Side-chain changes in an antibody Fv against a Kineococcus pyridoxamine 5'-phosphate oxidase-like protein

The binder covers a stretch of target strands, with neighboring loops and helices at the edges. An acidic turn lies beside a small hydrophobic patch, and the strands beyond carry arginines, a glutamine and a lysine. All structures and binding effects described here are computed, not measured.

Target sequence: MGTAEEIGTAECKELLASRNLGVIAYTEHALPAIRTVNYVVDGDEVLIRTTADSIFARAVANATVALNVHVVDVDQRSGWSVTAVGRARLLPAEQSQALSGKLGTWAPEDSGQVLHLRLQKLTGRRMRAGAAQLAPDQELLLA

Starting Fv: VH: QVQLQESGAEVMKPGASVKISCKATGYTFTGYDMEWVKQRPGHGLEWIGEISTKYGLTYYNEKFKGKATFTADTSSNTAYMQLSSLTSEDSAVYYCARTSTDDAYWGQGTTLTVSS VL: DIELTQSPATLSVTPGDSVSLSCRASQSVNDLLHWYQQKSHESPRLLIKYATELMSGIPSRFSGSGSGTDFTLSINSVETEDFGMYFCQQFFYETTTFGGGTKLEIK

Numbering is sequential along each chain, not by an antibody scheme. Binder residues are marked heavy or light, and unmarked residues belong to the target. Each trial is compared with the parent, the best design up to that point.

Trial 1, heavy G31→N/S52→R/G56→W/T101→S, is strongly disfavored by the calculation. In CDR-H1, heavy N31 loses the backbone hydrogen bond to D44. In CDR-H2, heavy R52 forms a salt bridge with E45, while heavy W56 finds no lasting partner. In CDR-H3, heavy S101 hydrogen-bonds to D44 but gives up threonine's bond to K13 and its packing along L119 to L122. These losses may outweigh the new salt bridge, though no change is isolated.

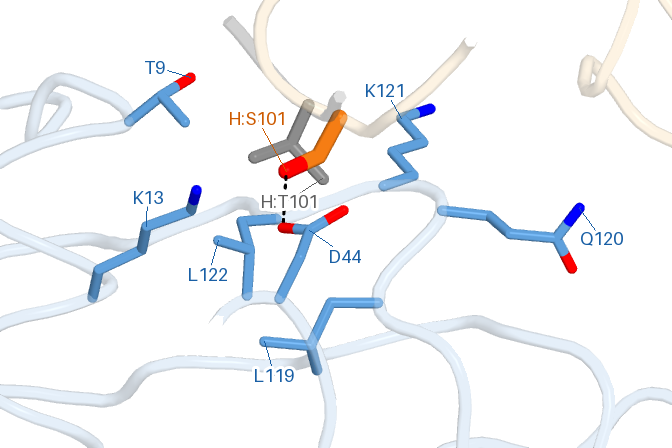
Heavy T101→S near K13, D44 and L119 to L122, with the old side chain gray, the new one orange and target residues blue. Dashes in these pictures mark polar contacts in a single prediction; the text counts only contacts that most of the models share.

Trial 2 combines heavy T30→S/S52→G/D102→K with light F92→W and is expected to reduce affinity sharply. Heavy G52 has no hydroxyl for E45, and the charge reversal at heavy 102 in CDR-H3 removes a salt bridge with K13. In CDR-L3, light W92 trades backbone hydrogen bonds with T64 and R87 for a bond to Q120. Heavy 30 stays peripheral. The whole binder shifts, and salt bridges to R89 and R118 break.

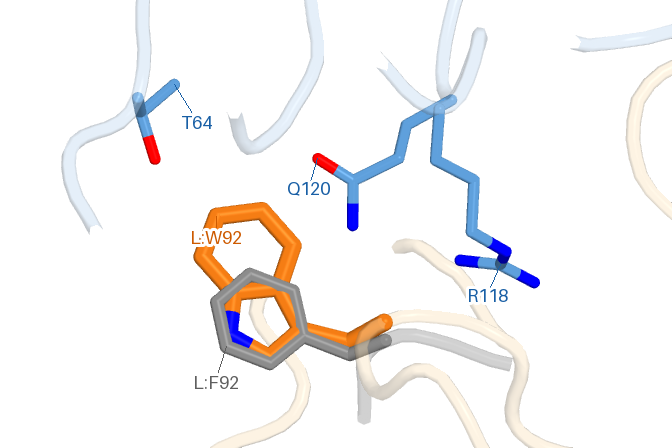
Light F92→W near T64, R118 and Q120, with the old binder laid onto the new pose.

In trial 3, heavy D33→S/Y55→F with light E53→D is computed to be favorable. Heavy D33 in CDR-H1 forms a salt bridge with R118 but also sits close to the negative E45. Serine gives up that attraction and may relieve the repulsion. Heavy F55 in CDR-H2 still rests on E45, L47 and L99, while light 53 in CDR-L2 makes no stable contact either way. Heavy Y59 gains a hydrogen bond to H116. This design becomes the parent.

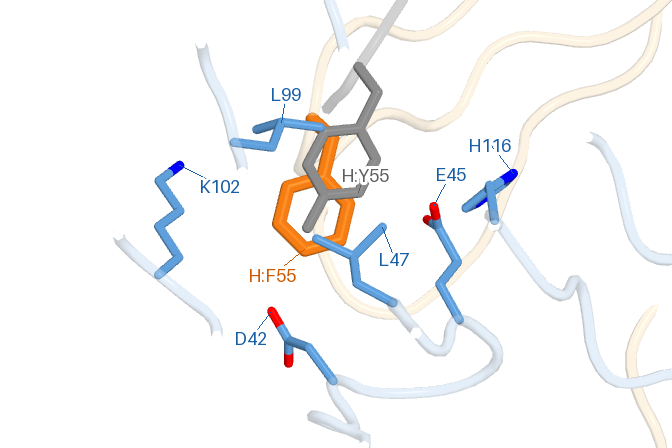
Heavy Y55→F among D42, E45, L47, L99, K102 and H116.

Trial 4, heavy F55→Y alone, is expected to enhance affinity. The ring keeps its packing and also meets K102, and the restored hydroxyl hydrogen-bonds to D42. Tyrosine appears to suit a hydrophobic patch with a charged rim, which suggests that the previous gain came from the other changes. It is carried forward with heavy S33 and light D53.

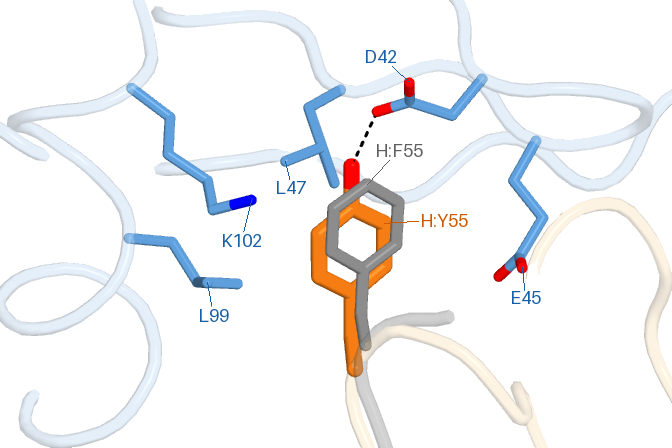
Heavy F55→Y beside D42, E45, L47, L99 and K102.

The calculation disfavors trial 5, heavy E50→G/T101→I with light L32→A/Y93→Q. Glycine at heavy 50 in CDR-H2 removes the salt bridges with R89 and R118. Heavy I101 packs broadly but cannot hydrogen-bond to K13. Light A32 in CDR-L1 no longer reaches K121, and light Q93 in CDR-L3 loses the backbone bond to R87. The added nonpolar contact apparently cannot repay these losses.

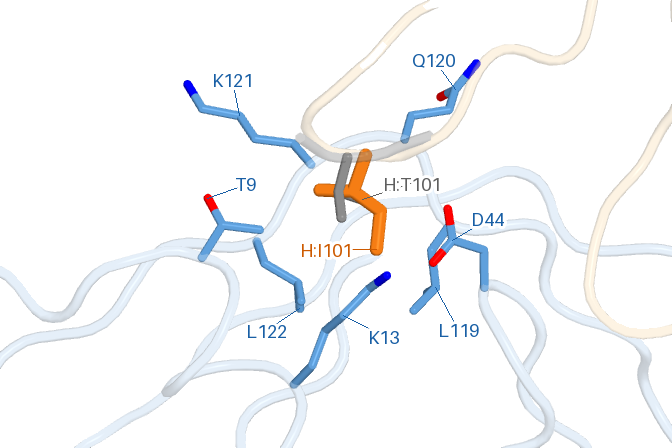
Heavy T101→I near T9, K13, D44 and L119 to L122.

Trial 6, heavy Y32→Q/L57→M/S100→D, is computed to be highly unfavorable. Heavy Q32 in CDR-H1 still lies against D44, and heavy M57 in CDR-H2 keeps L91 and H116 while exchanging Q95 for P92. In CDR-H3, heavy D100 replaces a serine that had no steady partner and brings negative charge close to D44. That repulsion is a plausible cost, as is the loss of the salt bridge from heavy D102 to K13.

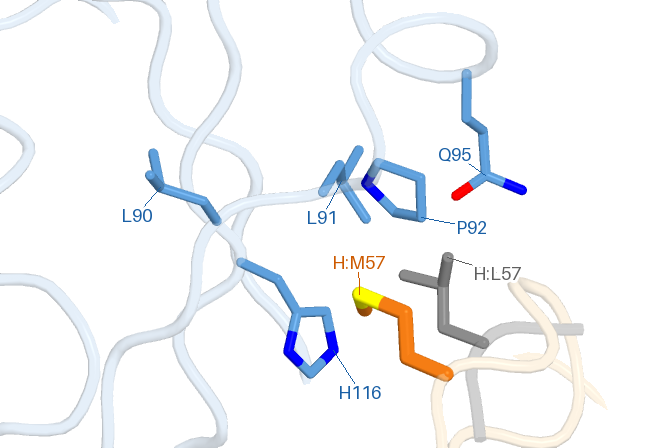
Heavy L57→M near L91, P92, Q95 and H116.

For trial 7, heavy K54→W/Y59→D/T101→Q with light D31→Q, a large drop in affinity is expected. In CDR-H2, heavy W54 gives up the salt bridge with D42, and heavy D59 loses the ring that lay on R89 and H116. Heavy Q101 bonds to D44 but leaves K13 and the L119 to L122 strand. Neutral light Q31 in CDR-L1 no longer pairs with K121. With so many anchors removed, the binder settles differently.

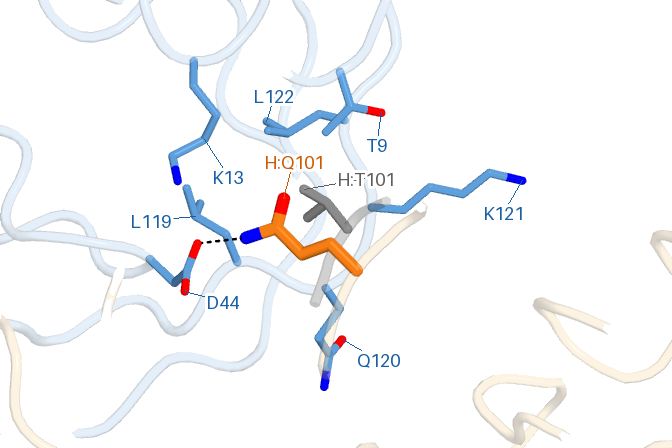
Heavy T101→Q near K13, D44 and L119 to L122.

Trial 8, heavy G31→D/S33→M/K54→R/S100→F, is favored by the calculation. Heavy D31 keeps the backbone bond to D44 and adds contact with G43. Heavy M33 extends across E45, H116 and R118, and heavy F100 lies on R118 and Q120, where serine made no stable contact. Heavy R54 rests against D42 without lysine's salt bridge. Long polar side chains offer surface for packing, and covering it with uncharged groups may explain the gain, although the changes are not separated. All four enter the parent.

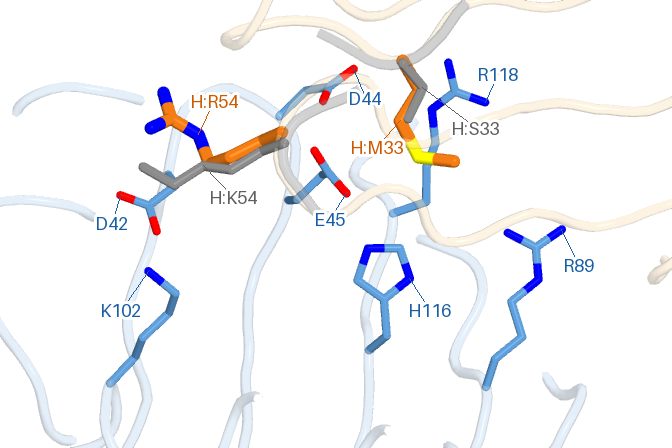
Heavy S33→M/K54→R near D42, D44, E45, H116 and R118.

Trial 9, heavy Y55→R, is expected to reduce affinity greatly. Arginine forms a salt bridge with D42 and still touches L47 and L99, but the packing on E45 and K102 disappears. Farther away, heavy T101 loses its hold on K13 and Q120. A flexible, charged side chain seems a poor substitute for a ring on this patch.

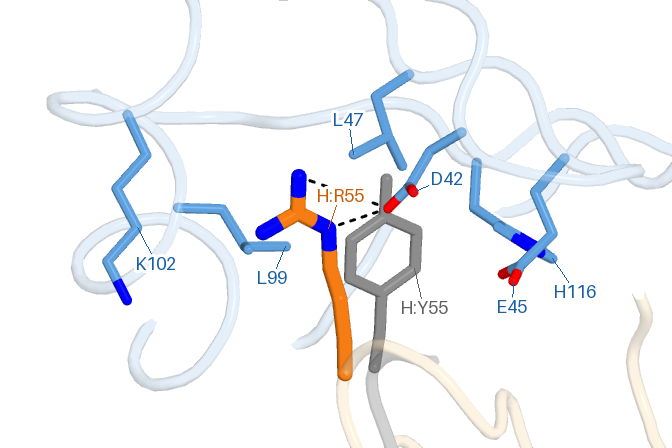
Heavy Y55→R among D42, E45, L47, L99 and K102.

Heavy D31→L, in trial 10, is computed to be about neutral. Leucine keeps both the packing on G43 and the backbone hydrogen bond with D44. The aspartate's charge therefore seems to contribute little, and the parent stays as it is.

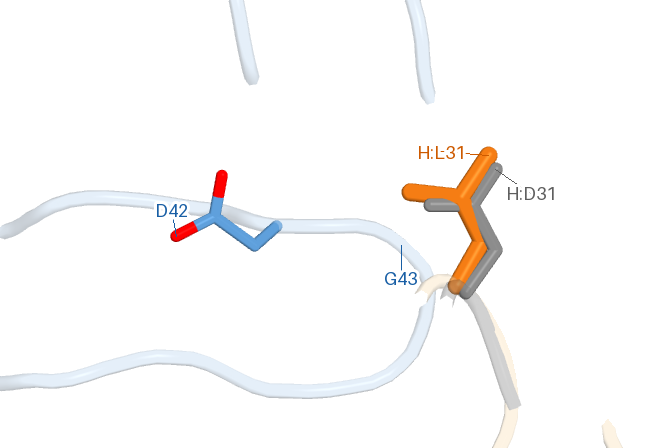
Heavy D31→L beside D42 and G43.

Trial 11 joins heavy D31→Q/Y32→R/S52→D with light Y50→F, and the calculation strongly disfavors it. Heavy Q31 preserves the existing contacts, and heavy R32 gains a salt bridge with D44. However, heavy D52 replaces the hydrogen bond to E45 with a like charge, and light F50 in CDR-L2 loses the packing on Q120 and the hydroxyl bond to its backbone. Heavy E35 also separates from R118. Repulsion and lost polar contacts probably share the cost.

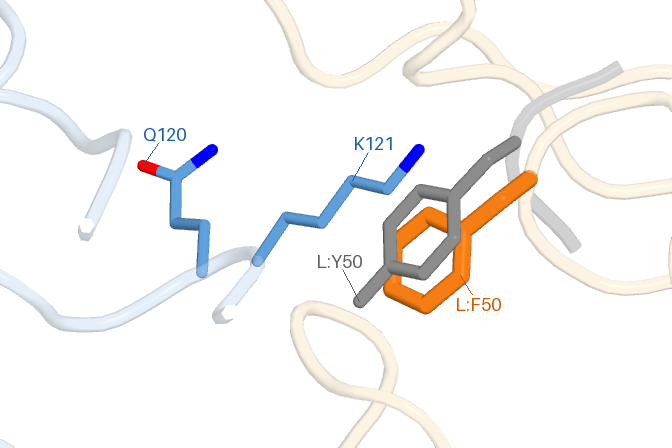
Light Y50→F beside Q120 and K121.

In trial 12, heavy S52→R on its own is computed to be very unfavorable. Arginine makes a salt bridge with E45 and a hydrogen bond to H116, but its charge also comes close to R89 and R118. Heavy M33 loses its contacts with D44, E45 and H116. Serine's small, neutral hydroxyl appears to serve E45 without crowding its neighbors, which also fits the trials containing glycine or aspartate here.

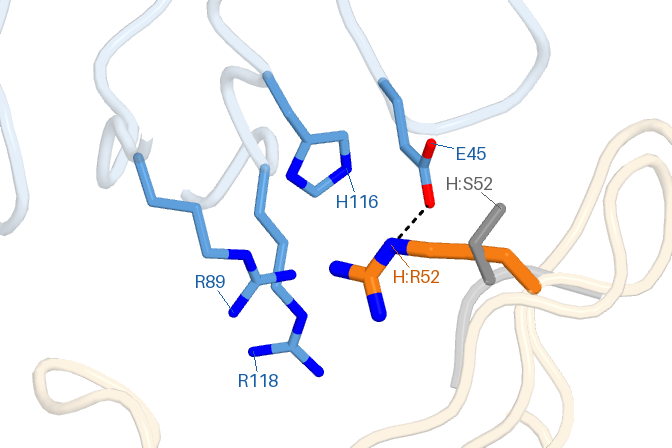
Heavy S52→R among E45, R89, H116 and R118.

Trial 13, heavy L57→K, is expected to reduce affinity. Leucine fits against L91, Q95, L99 and H116, whereas lysine keeps only Q95. Heavy Y59 also loses H116. The likely reason is that a charged side chain sits poorly on this largely nonpolar surface.

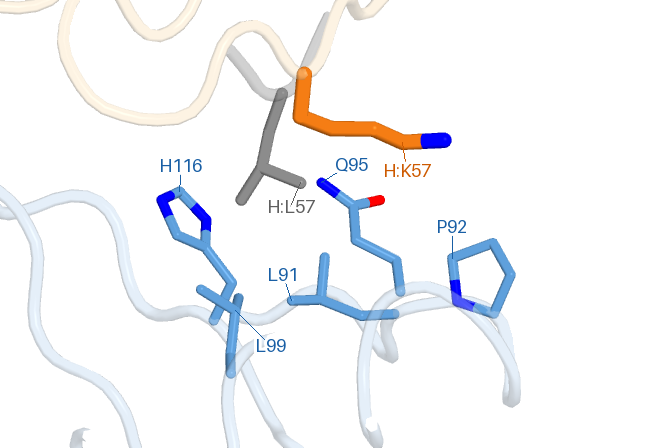
Heavy L57→K near L91, Q95, L99 and H116.

Trial 14, heavy E35→D, leaves predicted affinity essentially unchanged. The shorter acid, at the end of CDR-H1, still forms the salt bridge with R118, suggesting that charge matters more than length here. The parent keeps glutamate.

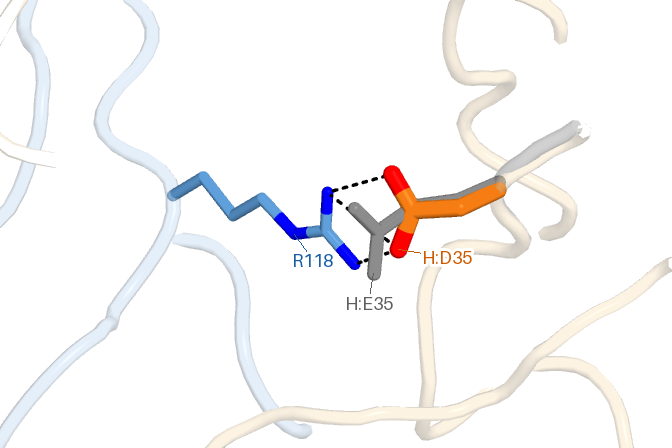
Heavy E35→D beside R118.

Trial 15, heavy S52→D/Y55→T/Y59→V/D102→I, is heavily disfavored by the calculation. No reliable placement of the binder emerges, so its contacts cannot explain the result. Judging from the parent, the changes would put an acid beside E45, remove the rings covering L47, L99, R89 and H116, and take away the charge that pairs with K13.

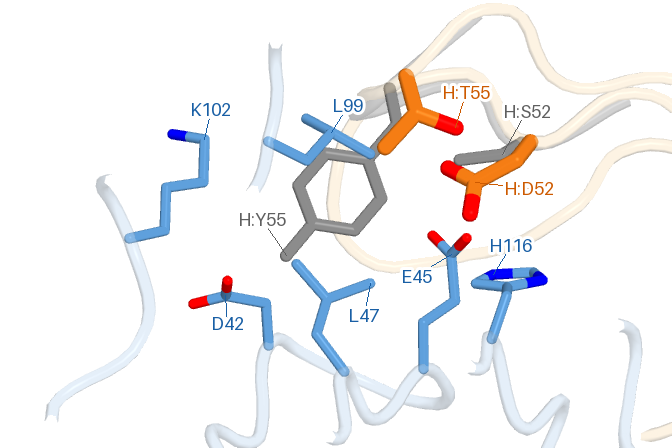
Heavy Y55→T/S52→D near D42, E45, L47, L99 and H116, with the variant laid onto the parent's pose.

Trial 16, heavy E35→Y/L57→I/Y59→I with light Y50→F, is expected to reduce affinity substantially. Heavy Y35 cannot keep the salt bridge with R118, and heavy E50 loses R89. Heavy I57 preserves leucine's contacts, but heavy I59 retains only R89 and drops H116. Light F50 still packs on Q120 and K121 without the hydrogen bond. Much of the packing survives, so the lost polar interactions are the likelier cause.

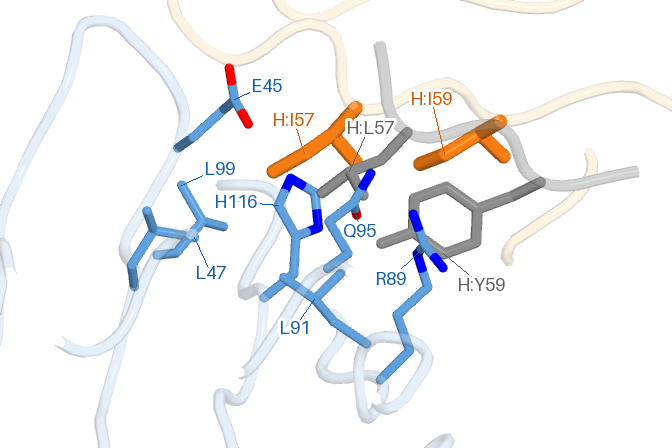
Heavy L57→I/Y59→I near R89, L91, Q95, L99 and H116.

The best design overall comes from trial 8. It differs from the start by heavy G31→D/S33→M/K54→R/S100→F in that trial, where heavy 33 was originally aspartate, and by the earlier light E53→D. The calculation strongly favors it over the starting Fv and models its interface with confidence.

Final Fv: VH: QVQLQESGAEVMKPGASVKISCKATGYTFTDYMMEWVKQRPGHGLEWIGEISTRYGLTYYNEKFKGKATFTADTSSNTAYMQLSSLTSEDSAVYYCARTFTDDAYWGQGTTLTVSS VL: DIELTQSPATLSVTPGDSVSLSCRASQSVNDLLHWYQQKSHESPRLLIKYATDLMSGIPSRFSGSGSGTDFTLSINSVETEDFGMYFCQQFFYETTTFGGGTKLEIK

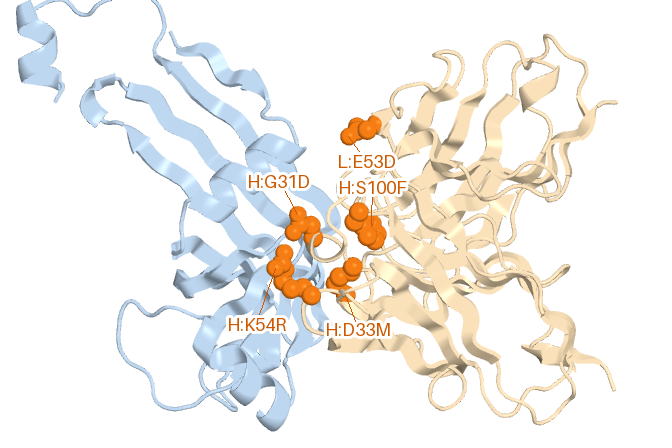
The final complex, with the target pale blue, the binder pale orange and side chains that differ from the start as orange spheres.

Against this target, the predictions favor close packing supported by well-placed polar partners. Single changes point to tyrosine at heavy 55, covering L47 and L99 while bonding to D42, to a small hydroxyl at heavy 52 for E45, and to a nonpolar side chain such as leucine at heavy 57. Heavy 31 accepts aspartate or leucine with the backbone bond to D44 intact, and either acid at heavy 35 serves R118.

Combined changes suggest, less directly, methionine at heavy 33 and phenylalanine at heavy 100 to cover R118 and its neighbors. They also support keeping acids at heavy 50 for R89 and R118, at heavy 102 for K13, and at light 31 for K121. The same holds for heavy Y59 on H116, heavy T101 between K13 and the L119 to Q120 strand, light Y50 on Q120, and the CDR-L3 backbone bonds to T64 and R87.

The predictions argue against acidic side chains close to D44 or E45, against long positive side chains at heavy 52, 55 or 57, and against adding a salt bridge at the expense of existing packing.